Biochemist: The target is phosphoenolpyruvate guanylyltransferase from Chloroflexota, and the binder is a nanobody. Numbering is sequential along each chain.

Target: MKPWLIVPAKPLQEAKSRLAGILSTSQRAALSAHLLERTLRIAATSARFHRSLVVSRDPAALALAVRYGALPLLETGFDLNAALEQACRHASALGAAAALILPADLPRLRTTDLHALVAAFDENRRVAIAPSSDGGTNALLLPLPAPFRLAFGPNSFDVHCRQMTEAGCVPQPVCTATLRFDLDTPHDWQELAMAAPISVADL

Starting binder: QVQLVESGGGLVQAEGSLRLSCLVSGDIPSIYNMGWYRQAPGKQREFVARIWANGVIRYADSVRGRFTISKDNSKKTLYLQMGSLQPEDTAVYYCRLSSGDDYWGQGTQVTVSS

Predicted starting complex, target first:
Amino acid sequence: MKPWLIVPAKPLQEAKSRLAGILSTSQRAALSAHLLERTLRIAATSARFHRSLVVSRDPAALALAVRYGALPLLETGFDLNAALEQACRHASALGAAAALILPADLPRLRTTDLHALVAAFDENRRVAIAPSSDGGTNALLLPLPAPFRLAFGPNSFDVHCRQMTEAGCVPQPVCTATLRFDLDTPHDWQELAMAAPISVADL
Amino acid sequence: QVQLVESGGGLVQAEGSLRLSCLVSGDIPSIYNMGWYRQAPGKQREFVARIWANGVIRYADSVRGRFTISKDNSKKTLYLQMGSLQPEDTAVYYCRLSSGDDYWGQGTQVTVSS
Repeated sequence: MKPWLIVPAKPLQEAKSRLAGILSTSQRAALSAHLLERTLRIAATSARFHRSLVVSRDPAALALAVRYGALPLLETGFDLNAALEQACRHASALGAAAALILPADLPRLRTTDLHALVAAFDENRRVAIAPSSDGGTNALLLPLPAPFRLAFGPNSFDVHCRQMTEAGCVPQPVCTATLRFDLDTPHDWQELAMAAPISVADL
Repeated sequence: QVQLVESGGGLVQAEGSLRLSCLVSGDIPSIYNMGWYRQAPGKQREFVARIWANGVIRYADSVRGRFTISKDNSKKTLYLQMGSLQPEDTAVYYCRLSSGDDYWGQGTQVTVSS
């Protein structure tokens, strides 16, 4: 059985706001579109997902999702966790037994990361979870319907692990350098540029 | 240290009903999930239904609408109410409990004649 992929997308014009001191609004929008495309392309190349679903309030992000072969879902809520819970219910109603929640801000994401997440997962017992460097959650592969509340945000790794245990799931951390690195701050941008030169022109 | 004993299997005609029970005993964890699995001759064991510690339920597509999983915590018993049975439902049915470790029952035979 193959899970679904769920990718939340902020409006492109509002994304990566913490990079506003070093990137223009149009550059941040282009970066965000690039990361969404890259995430969907890597997921397709991995051959591990039955379907990809992009949830967003932004018609431009949804149009990109369709171009890259994903199903669009217009969010009806007003925050990330509401959008993700809507997406999980939508996928479950369409027959999905599991979903990988994967925000599109992992610039070093590789197909081997997706394989590691799937290998750590067991729809009957184990939930795969990738921590961010600051104690959040960069990926979450869980059974559907979800047996616990989604709590993406600050310190969410520990919150998710506790909720998993309370539901009778076993948390399985997947800690790769590429899954751990999310692009959010100017420091993250500088670190990315030093390790793998990416110019704004390449966006 | 956890023991699971299934009962309620048997022979039933197509379109019939059966209710399986799984009695849980021993050193039962405070938080756990449970489920039913089945294995037909010559096939791999397959998922039938699961109930998480907080009551969230999932059914396999092949049994949705026909089978109902439930539990009675006071009796320490998991149930599977099987309705509209078909010959394809013929299998050994296994109870599972998971809390970090997996525990399996010995199974109960369900045979659906045409």

Structures and outcomes alike are computed, not measured: each effect comes from comparing the interface scores that a structure prediction model gives the parent and the mutant.

Give me a call on Arg50 to Asn with Arg58 to Asn, both in CDR2: keep, cut, or indifferent?

Structural biologist: Cut; predicted binding worsens by a large margin. In the parent, Arg50 hydrogen-bonds to the target's Asn124 and to the backbone of its Glu123, while Arg58 lies against the target's Ala97 and Pro145. The model finds no reliable placement for the mutant. Asparagine is shorter and uncharged, so it probably can't cover the same ground. The pair doesn't show which loss matters more.

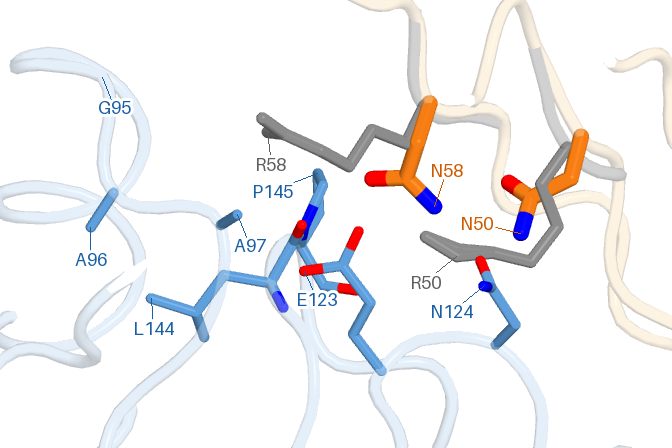
Arg58 to Asn and Arg50 to Asn, old side chains gray and new ones orange, near the target's Ala97, Glu123, Asn124 and Pro145 in blue, with the mutant laid onto the parent's pose. Dashes in these pictures mark polar contacts in a single prediction; a bond that most other predictions lack is treated as absent in the text.

Biochemist: Same parent. Is predicted binding to the target lower or higher after Arg50 to Ser with Trp52 to Thr, again in CDR2?

Structural biologist: Lower, and by a lot. Trp52 covers the target's Pro143, Pro147, Gly168 and Cys169, and Arg50 makes the hydrogen bonds just described. The mutant's pose can't be trusted, so its new contacts are unknown. Both replacements are much smaller, and threonine likely can't match the tryptophan's broad aromatic surface.

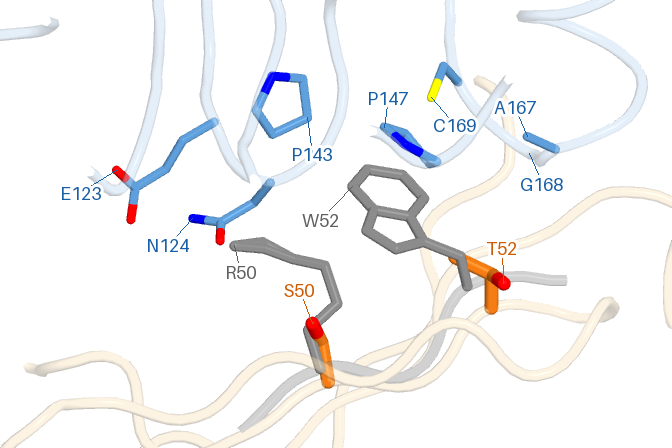
Trp52 to Thr and Arg50 to Ser, near the target's Glu123, Asn124, Pro143, Pro147, Gly168 and Cys169, with the mutant laid onto the parent's pose.

Biochemist: Is the predicted effect on affinity positive, negative, or null for Val56 to Gly in CDR2 plus Gly100 to Leu in CDR3?

Structural biologist: Negative, strongly so. Val56 sits against the target's Pro145 and Pro147, and glycine has no side chain to do that, which may explain the drop. Gly100 has only slight contact with the target's Arg125 and Val170. With no dependable pose, leucine's share in the result stays open.

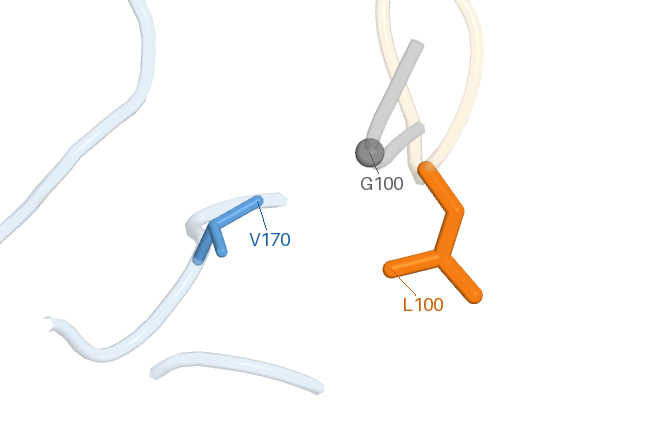
Gly100 to Leu, near the target's Val170.

Biochemist: Is the Asn54 to Phe mutant, a single CDR2 substitution, worth pursuing for binding?

Structural biologist: No, it is predicted to bind far worse. The side chain of Asn54 hydrogen-bonds to the backbone of the target's Pro147. Phenylalanine is large and has no polar group to make that bond, the likeliest reason for the loss. Nothing else changed, so the drop belongs to this substitution, though the mutant's own pose is unreliable.

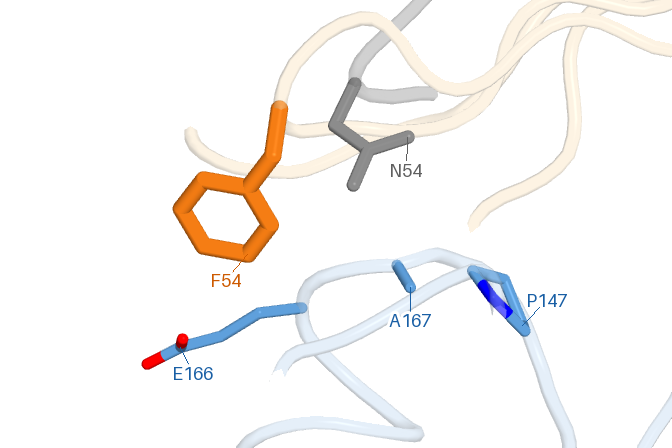
Asn54 to Phe, near the target's Pro147, Glu166 and Ala167.

Biochemist: Would you expect Asn33 to Leu in CDR1, together with Gly100 to Leu, to destabilise the binder–target complex?

Structural biologist: Yes, the complex is predicted to be strongly destabilised. Asn33 hydrogen-bonds through its side chain to the backbone of the target's Gly168. Leucine is greasy and can't form such a bond, which plausibly hurts. The model again gives no trustworthy pose, and Leu100 can't be judged separately here.

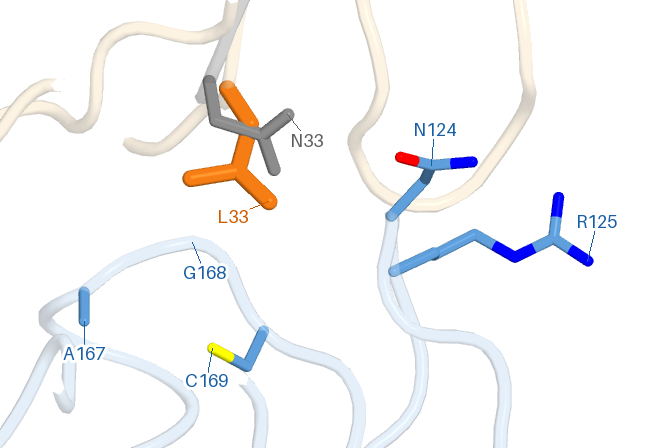
Asn33 to Leu, near the target's Asn124, Arg125, Ala167, Gly168 and Cys169, with the mutant laid onto the parent's pose.

Biochemist: Is Arg58 to Ile, with Gly100 to Leu, tolerated without loss of predicted affinity?

Structural biologist: No, affinity is predicted to fall, though less drastically than in the mutants so far. Arg58 lies along the target's Ala97 and Pro145. Isoleucine could offer them a greasy surface, but it is shorter and uncharged, and that may not be enough. The mutant's pose is too uncertain to check, and the two substitutions can't be separated.

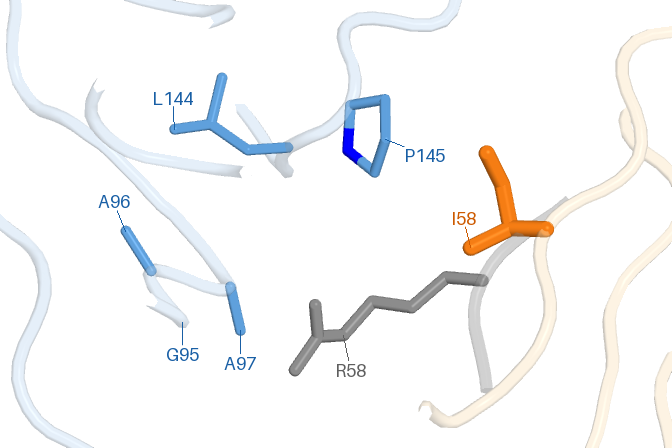
Arg58 to Ile, near the target's Ala96, Ala97, Leu144 and Pro145.

Biochemist: Still on the starting design, give me a call on Arg58 to Lys with Arg96 to Val, the second in CDR3: keep, cut, or indifferent?

Structural biologist: Cut; binding is predicted to worsen greatly. Lysine keeps the positive charge at 58. Arg96 touches the target's Asn124 but also sits near its Arg125, a like charge that valine removes. Any relief from that evidently doesn't rescue the pair. The contacts don't say which substitution is responsible, as the mutant has no dependable pose.

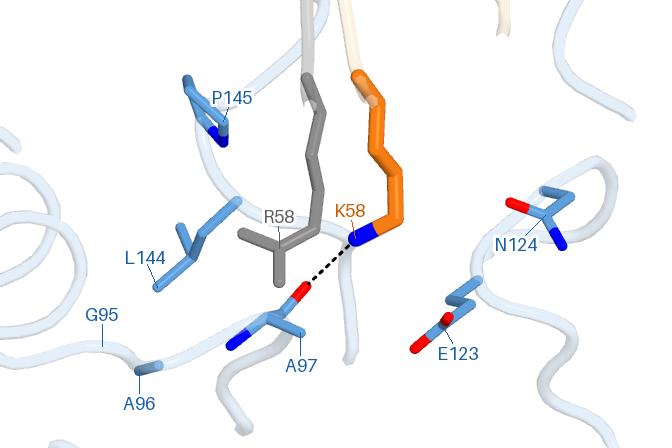
Arg58 to Lys, near the target's Ala97, Glu123, Asn124 and Pro145.

Biochemist: Is predicted binding lower or higher after Asn54 to Thr with Asp102 to Tyr, in CDR2 and CDR3?

Structural biologist: Higher, so this mutant becomes the parent. Thr54 keeps the side-chain hydrogen bond to the backbone of the target's Pro147 and adds contact with its Ala167. At 102, a salt bridge with the target's Arg125 gives way to a hydrogen bond to its Asp122 plus contact with Asn124 and Arg125. Arg58 also gains a hydrogen bond to the backbone of the target's Ala96. Tyrosine probably helps by pairing an aromatic ring with a hydroxyl, but the gain belongs to the pair.

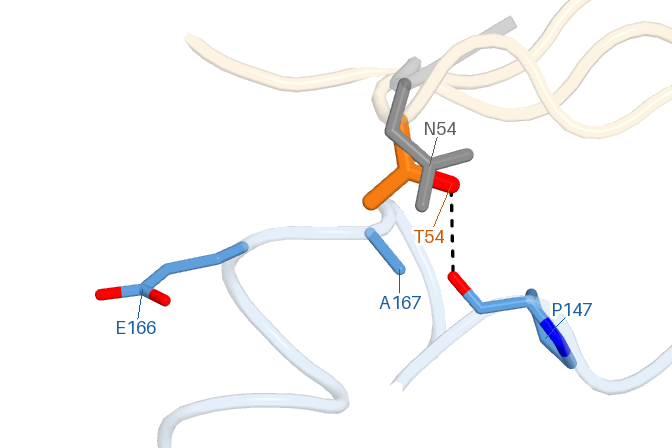
Asn54 to Thr, near the target's Pro147, Glu166 and Ala167.

Biochemist: On that new parent, is the predicted effect of Gly100 to Leu alone on affinity positive, negative, or null?

Structural biologist: Positive, and Leu100 is carried forward. The residue's backbone hydrogen bond to the target's Arg125 survives, and the new side chain rests on the target's Val170. Greasy against greasy is a sensible match. Arg50 loses its packing against Asn124, evidently an affordable cost. The earlier losses that included Leu100 came with other substitutions and in a different parent.

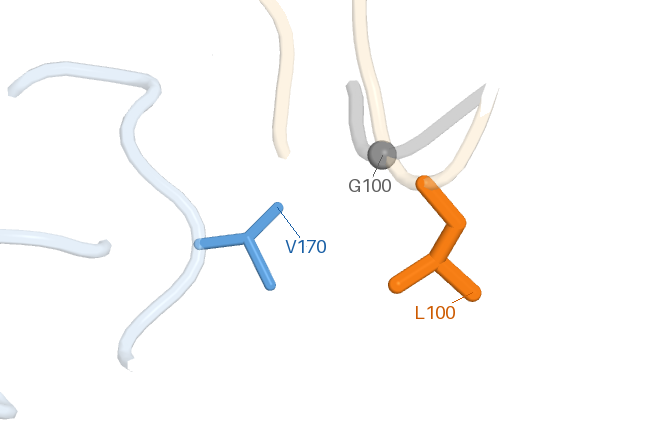
Gly100 to Leu, near the target's Val170.

Biochemist: Is the mutant with Trp52 to Ala and Leu100 to Ile worth pursuing for binding?

Structural biologist: No, it is predicted to bind far worse, and the parent stands. Trp52 here touches the target's Asn124 as well as Pro143, Pro147, Gly168 and Cys169. Alanine is far too small to cover them, a likely reason for the drop. Isoleucine resembles leucine in size and greasiness, but its effect isn't isolated, and the pose is unreliable.

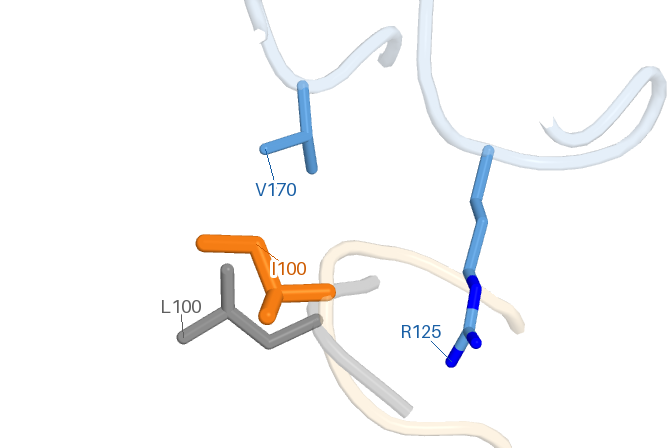
Leu100 to Ile, near the target's Arg125 and Val170, with the mutant laid onto the parent's pose.

Biochemist: Would you expect Ile31 to Pro in CDR1 with Ala53 to Asn in CDR2 to destabilise the complex?

Structural biologist: No, the complex is predicted to be more stable, and this mutant becomes the parent. Ile31 touches the target's Thr165 and Gly168; Pro31 touches those plus Cys169 and Val170. Asn53 keeps the backbone-to-backbone hydrogen bond with the target's Ala167, and its polar side chain adds one to the backbone of Glu166. Ser99 gains a backbone hydrogen bond to Arg125, while Trp52 lets go of Asn124. The added contacts probably account for the gain, but can't be credited to one substitution.

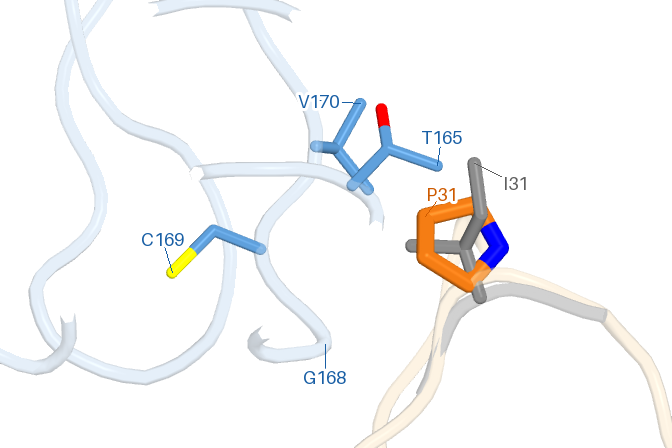
Ile31 to Pro, near the target's Thr165, Gly168, Cys169 and Val170.

Biochemist: Is Arg58 to Phe, on its own, tolerated without loss of predicted affinity?

Structural biologist: No, much of the predicted affinity is lost. Phe58 leaves the target's Ala97 and Pro145 and settles against Asn124 and Arg125 instead. Asn53 loses its hydrogen bond to the Glu166 backbone, and Ser99 its bond to Arg125. An uncharged aromatic ring seems a poor stand-in for arginine here.

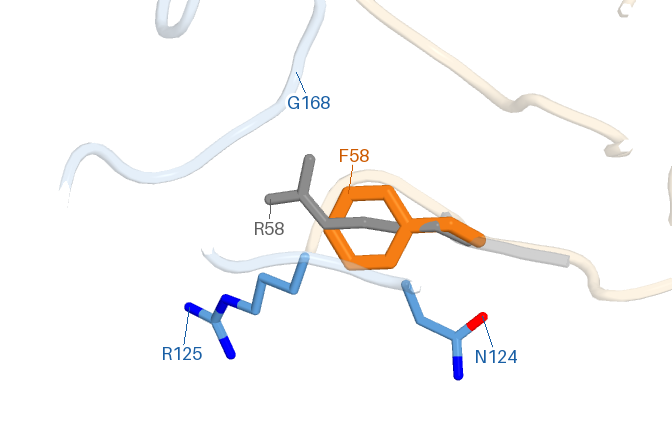
Arg58 to Phe, near the target's Asn124, Arg125 and Gly168, with the old binder laid onto the new pose.

Biochemist: Give me a call on Tyr102 to Thr in CDR3: keep, cut, or indifferent?

Structural biologist: Cut; binding is predicted to worsen sharply. Tyr102 hydrogen-bonds to the target's Asp122 and lies against its Asn124 and Arg125. Threonine has a hydroxyl but no ring, so the lost aromatic surface is a fair suspect. The mutant's pose is unreliable, but as a single substitution it shows that this position matters.

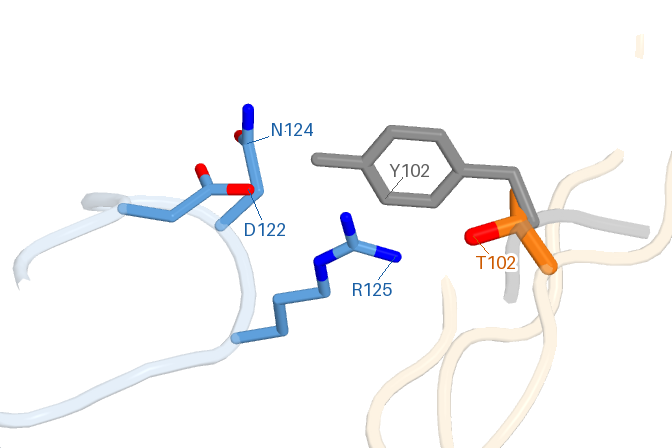
Tyr102 to Thr, near the target's Asp122, Asn124 and Arg125, with the mutant laid onto the parent's pose.

Biochemist: Is predicted binding lower or higher after Asp101 to Arg, next door in CDR3?

Structural biologist: Lower, by a wide margin. Asp101 makes only slight contact with the target's Arg125, so little direct contact is at stake. Arginine, however, puts a positive charge where a negative one faced that arginine, and repulsion is the likely problem. No trustworthy pose confirms it.

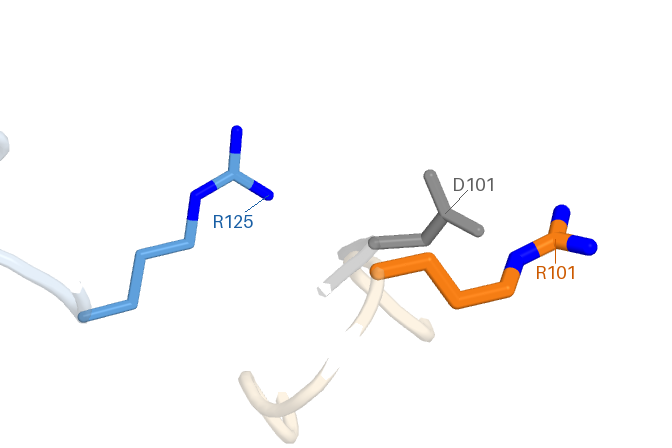
Asp101 to Arg, near the target's Arg125, with the mutant laid onto the parent's pose.

Biochemist: Is the predicted effect on affinity positive, negative, or null for Tyr32 to Met in CDR1 with Ser99 to Gly in CDR3?

Structural biologist: Negative, and large. The binder shifts on the target. Tyr32's light contact with the target's Ala167 and Gly168 becomes an equally light one with Asn124, and the backbone hydrogen bond at 99 moves from Arg125 to Glu123. Pro31 loses Gly168, Cys169 and Val170, which probably costs the most. Which substitution causes the shift is unclear.

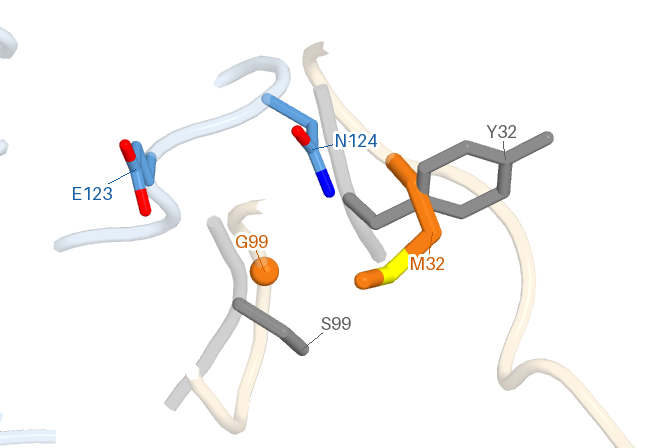
Ser99 to Gly and Tyr32 to Met, near the target's Glu123 and Asn124, with the old binder laid onto the new pose.

Biochemist: Is the CDR3 mutant with Arg96 to Pro and Tyr102 to Trp worth pursuing for binding?

Structural biologist: No, it is predicted to bind worse. Arg96's hydrogen bond to the target's Asn124 disappears, and Pro96 makes no lasting contact. Trp102 still touches Asn124 but loses Asp122 and Arg125. Tryptophan keeps an aromatic surface without tyrosine's hydroxyl, which may be part of the cost. Asn53 also loses its bond to the Glu166 backbone.

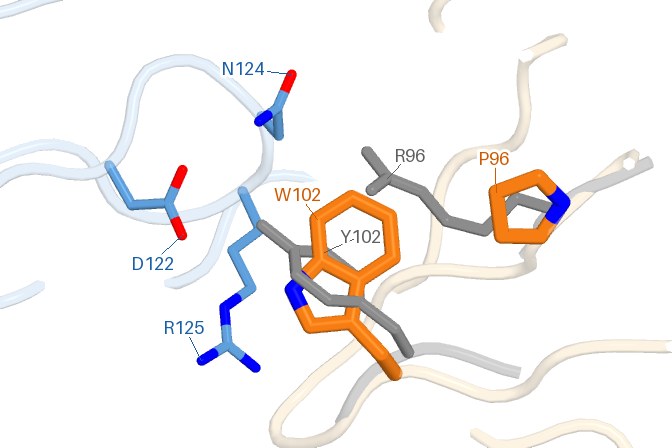
Tyr102 to Trp and Arg96 to Pro, near the target's Asp122, Asn124 and Arg125.

Biochemist: Would you expect Asn53 to Arg with Tyr102 to Asp to destabilise the complex?

Structural biologist: Yes, it is predicted to be less stable. Arg53 keeps the contacts of Asn53 with the target's Glu166 and Ala167 and adds Gly168. Asp102 forms a salt bridge with Arg125 but gives up Asp122 and Asn124. Trp52 gains contact with Arg125. The losses at 102 are the plausible cause, since aspartate lacks tyrosine's ring, but the pair leaves that unproven.

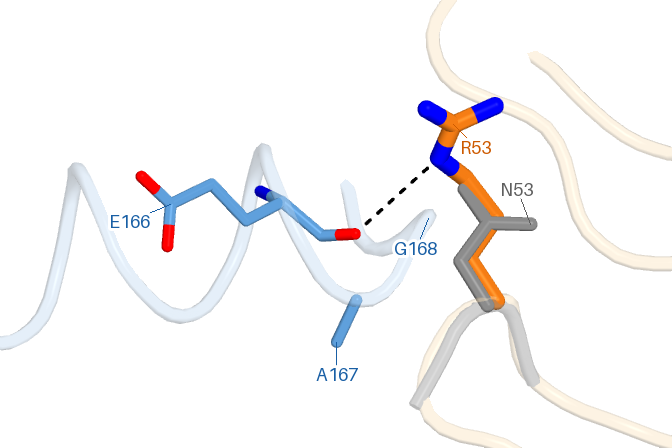
Asn53 to Arg, near the target's Glu166, Ala167 and Gly168.

Biochemist: Which design stands as the best, then?

Structural biologist: The parent carrying Pro31, Asn53, Thr54, Leu100 and Tyr102, predicted to be far better than the starting design.

Best design: QVQLVESGGGLVQAEGSLRLSCLVSGDIPSPYNMGWYRQAPGKQREFVARIWNTGVIRYADSVRGRFTISKDNSKKTLYLQMGSLQPEDTAVYYCRLSSLDYYWGQGTQVTVSS

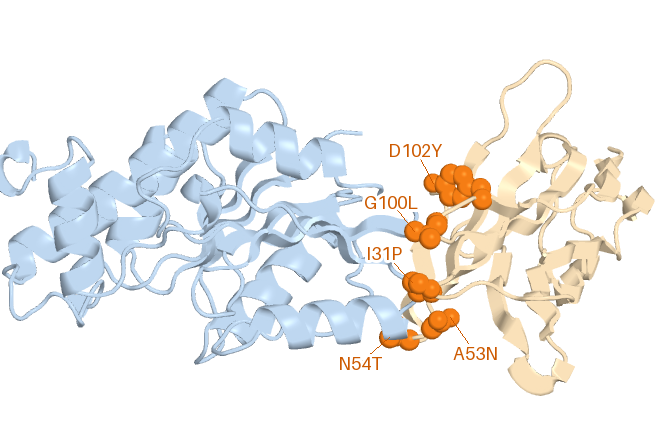
The whole final complex, target pale blue and binder pale orange, with the side chains that differ from the start as orange spheres.

Biochemist: What does this target want from a binder?

Structural biologist: The predictions favor a polar, hydrogen-bonding CDR2 around a broad aromatic. Position 54 wants a small polar side chain that reaches the Pro147 backbone; phenylalanine alone fails there. Position 58 wants arginine: phenylalanine fails alone, while asparagine, isoleucine and lysine fail in pairs. Trp52 over the prolines, Arg50 by Asn124, Val56 on the prolines and Asn33 at the Gly168 backbone all look worth keeping, though they were tested only alongside other changes.

In CDR3, leucine at 100 suits Val170, a gain seen in isolation. Position 102 favors tyrosine, with both ring and hydroxyl; threonine alone fails, and tryptophan and aspartate lose in pairs. Avoid a positive charge at 101, facing Arg125. Proline at 31 and asparagine at 53 look favorable together, but their separate shares remain unknown.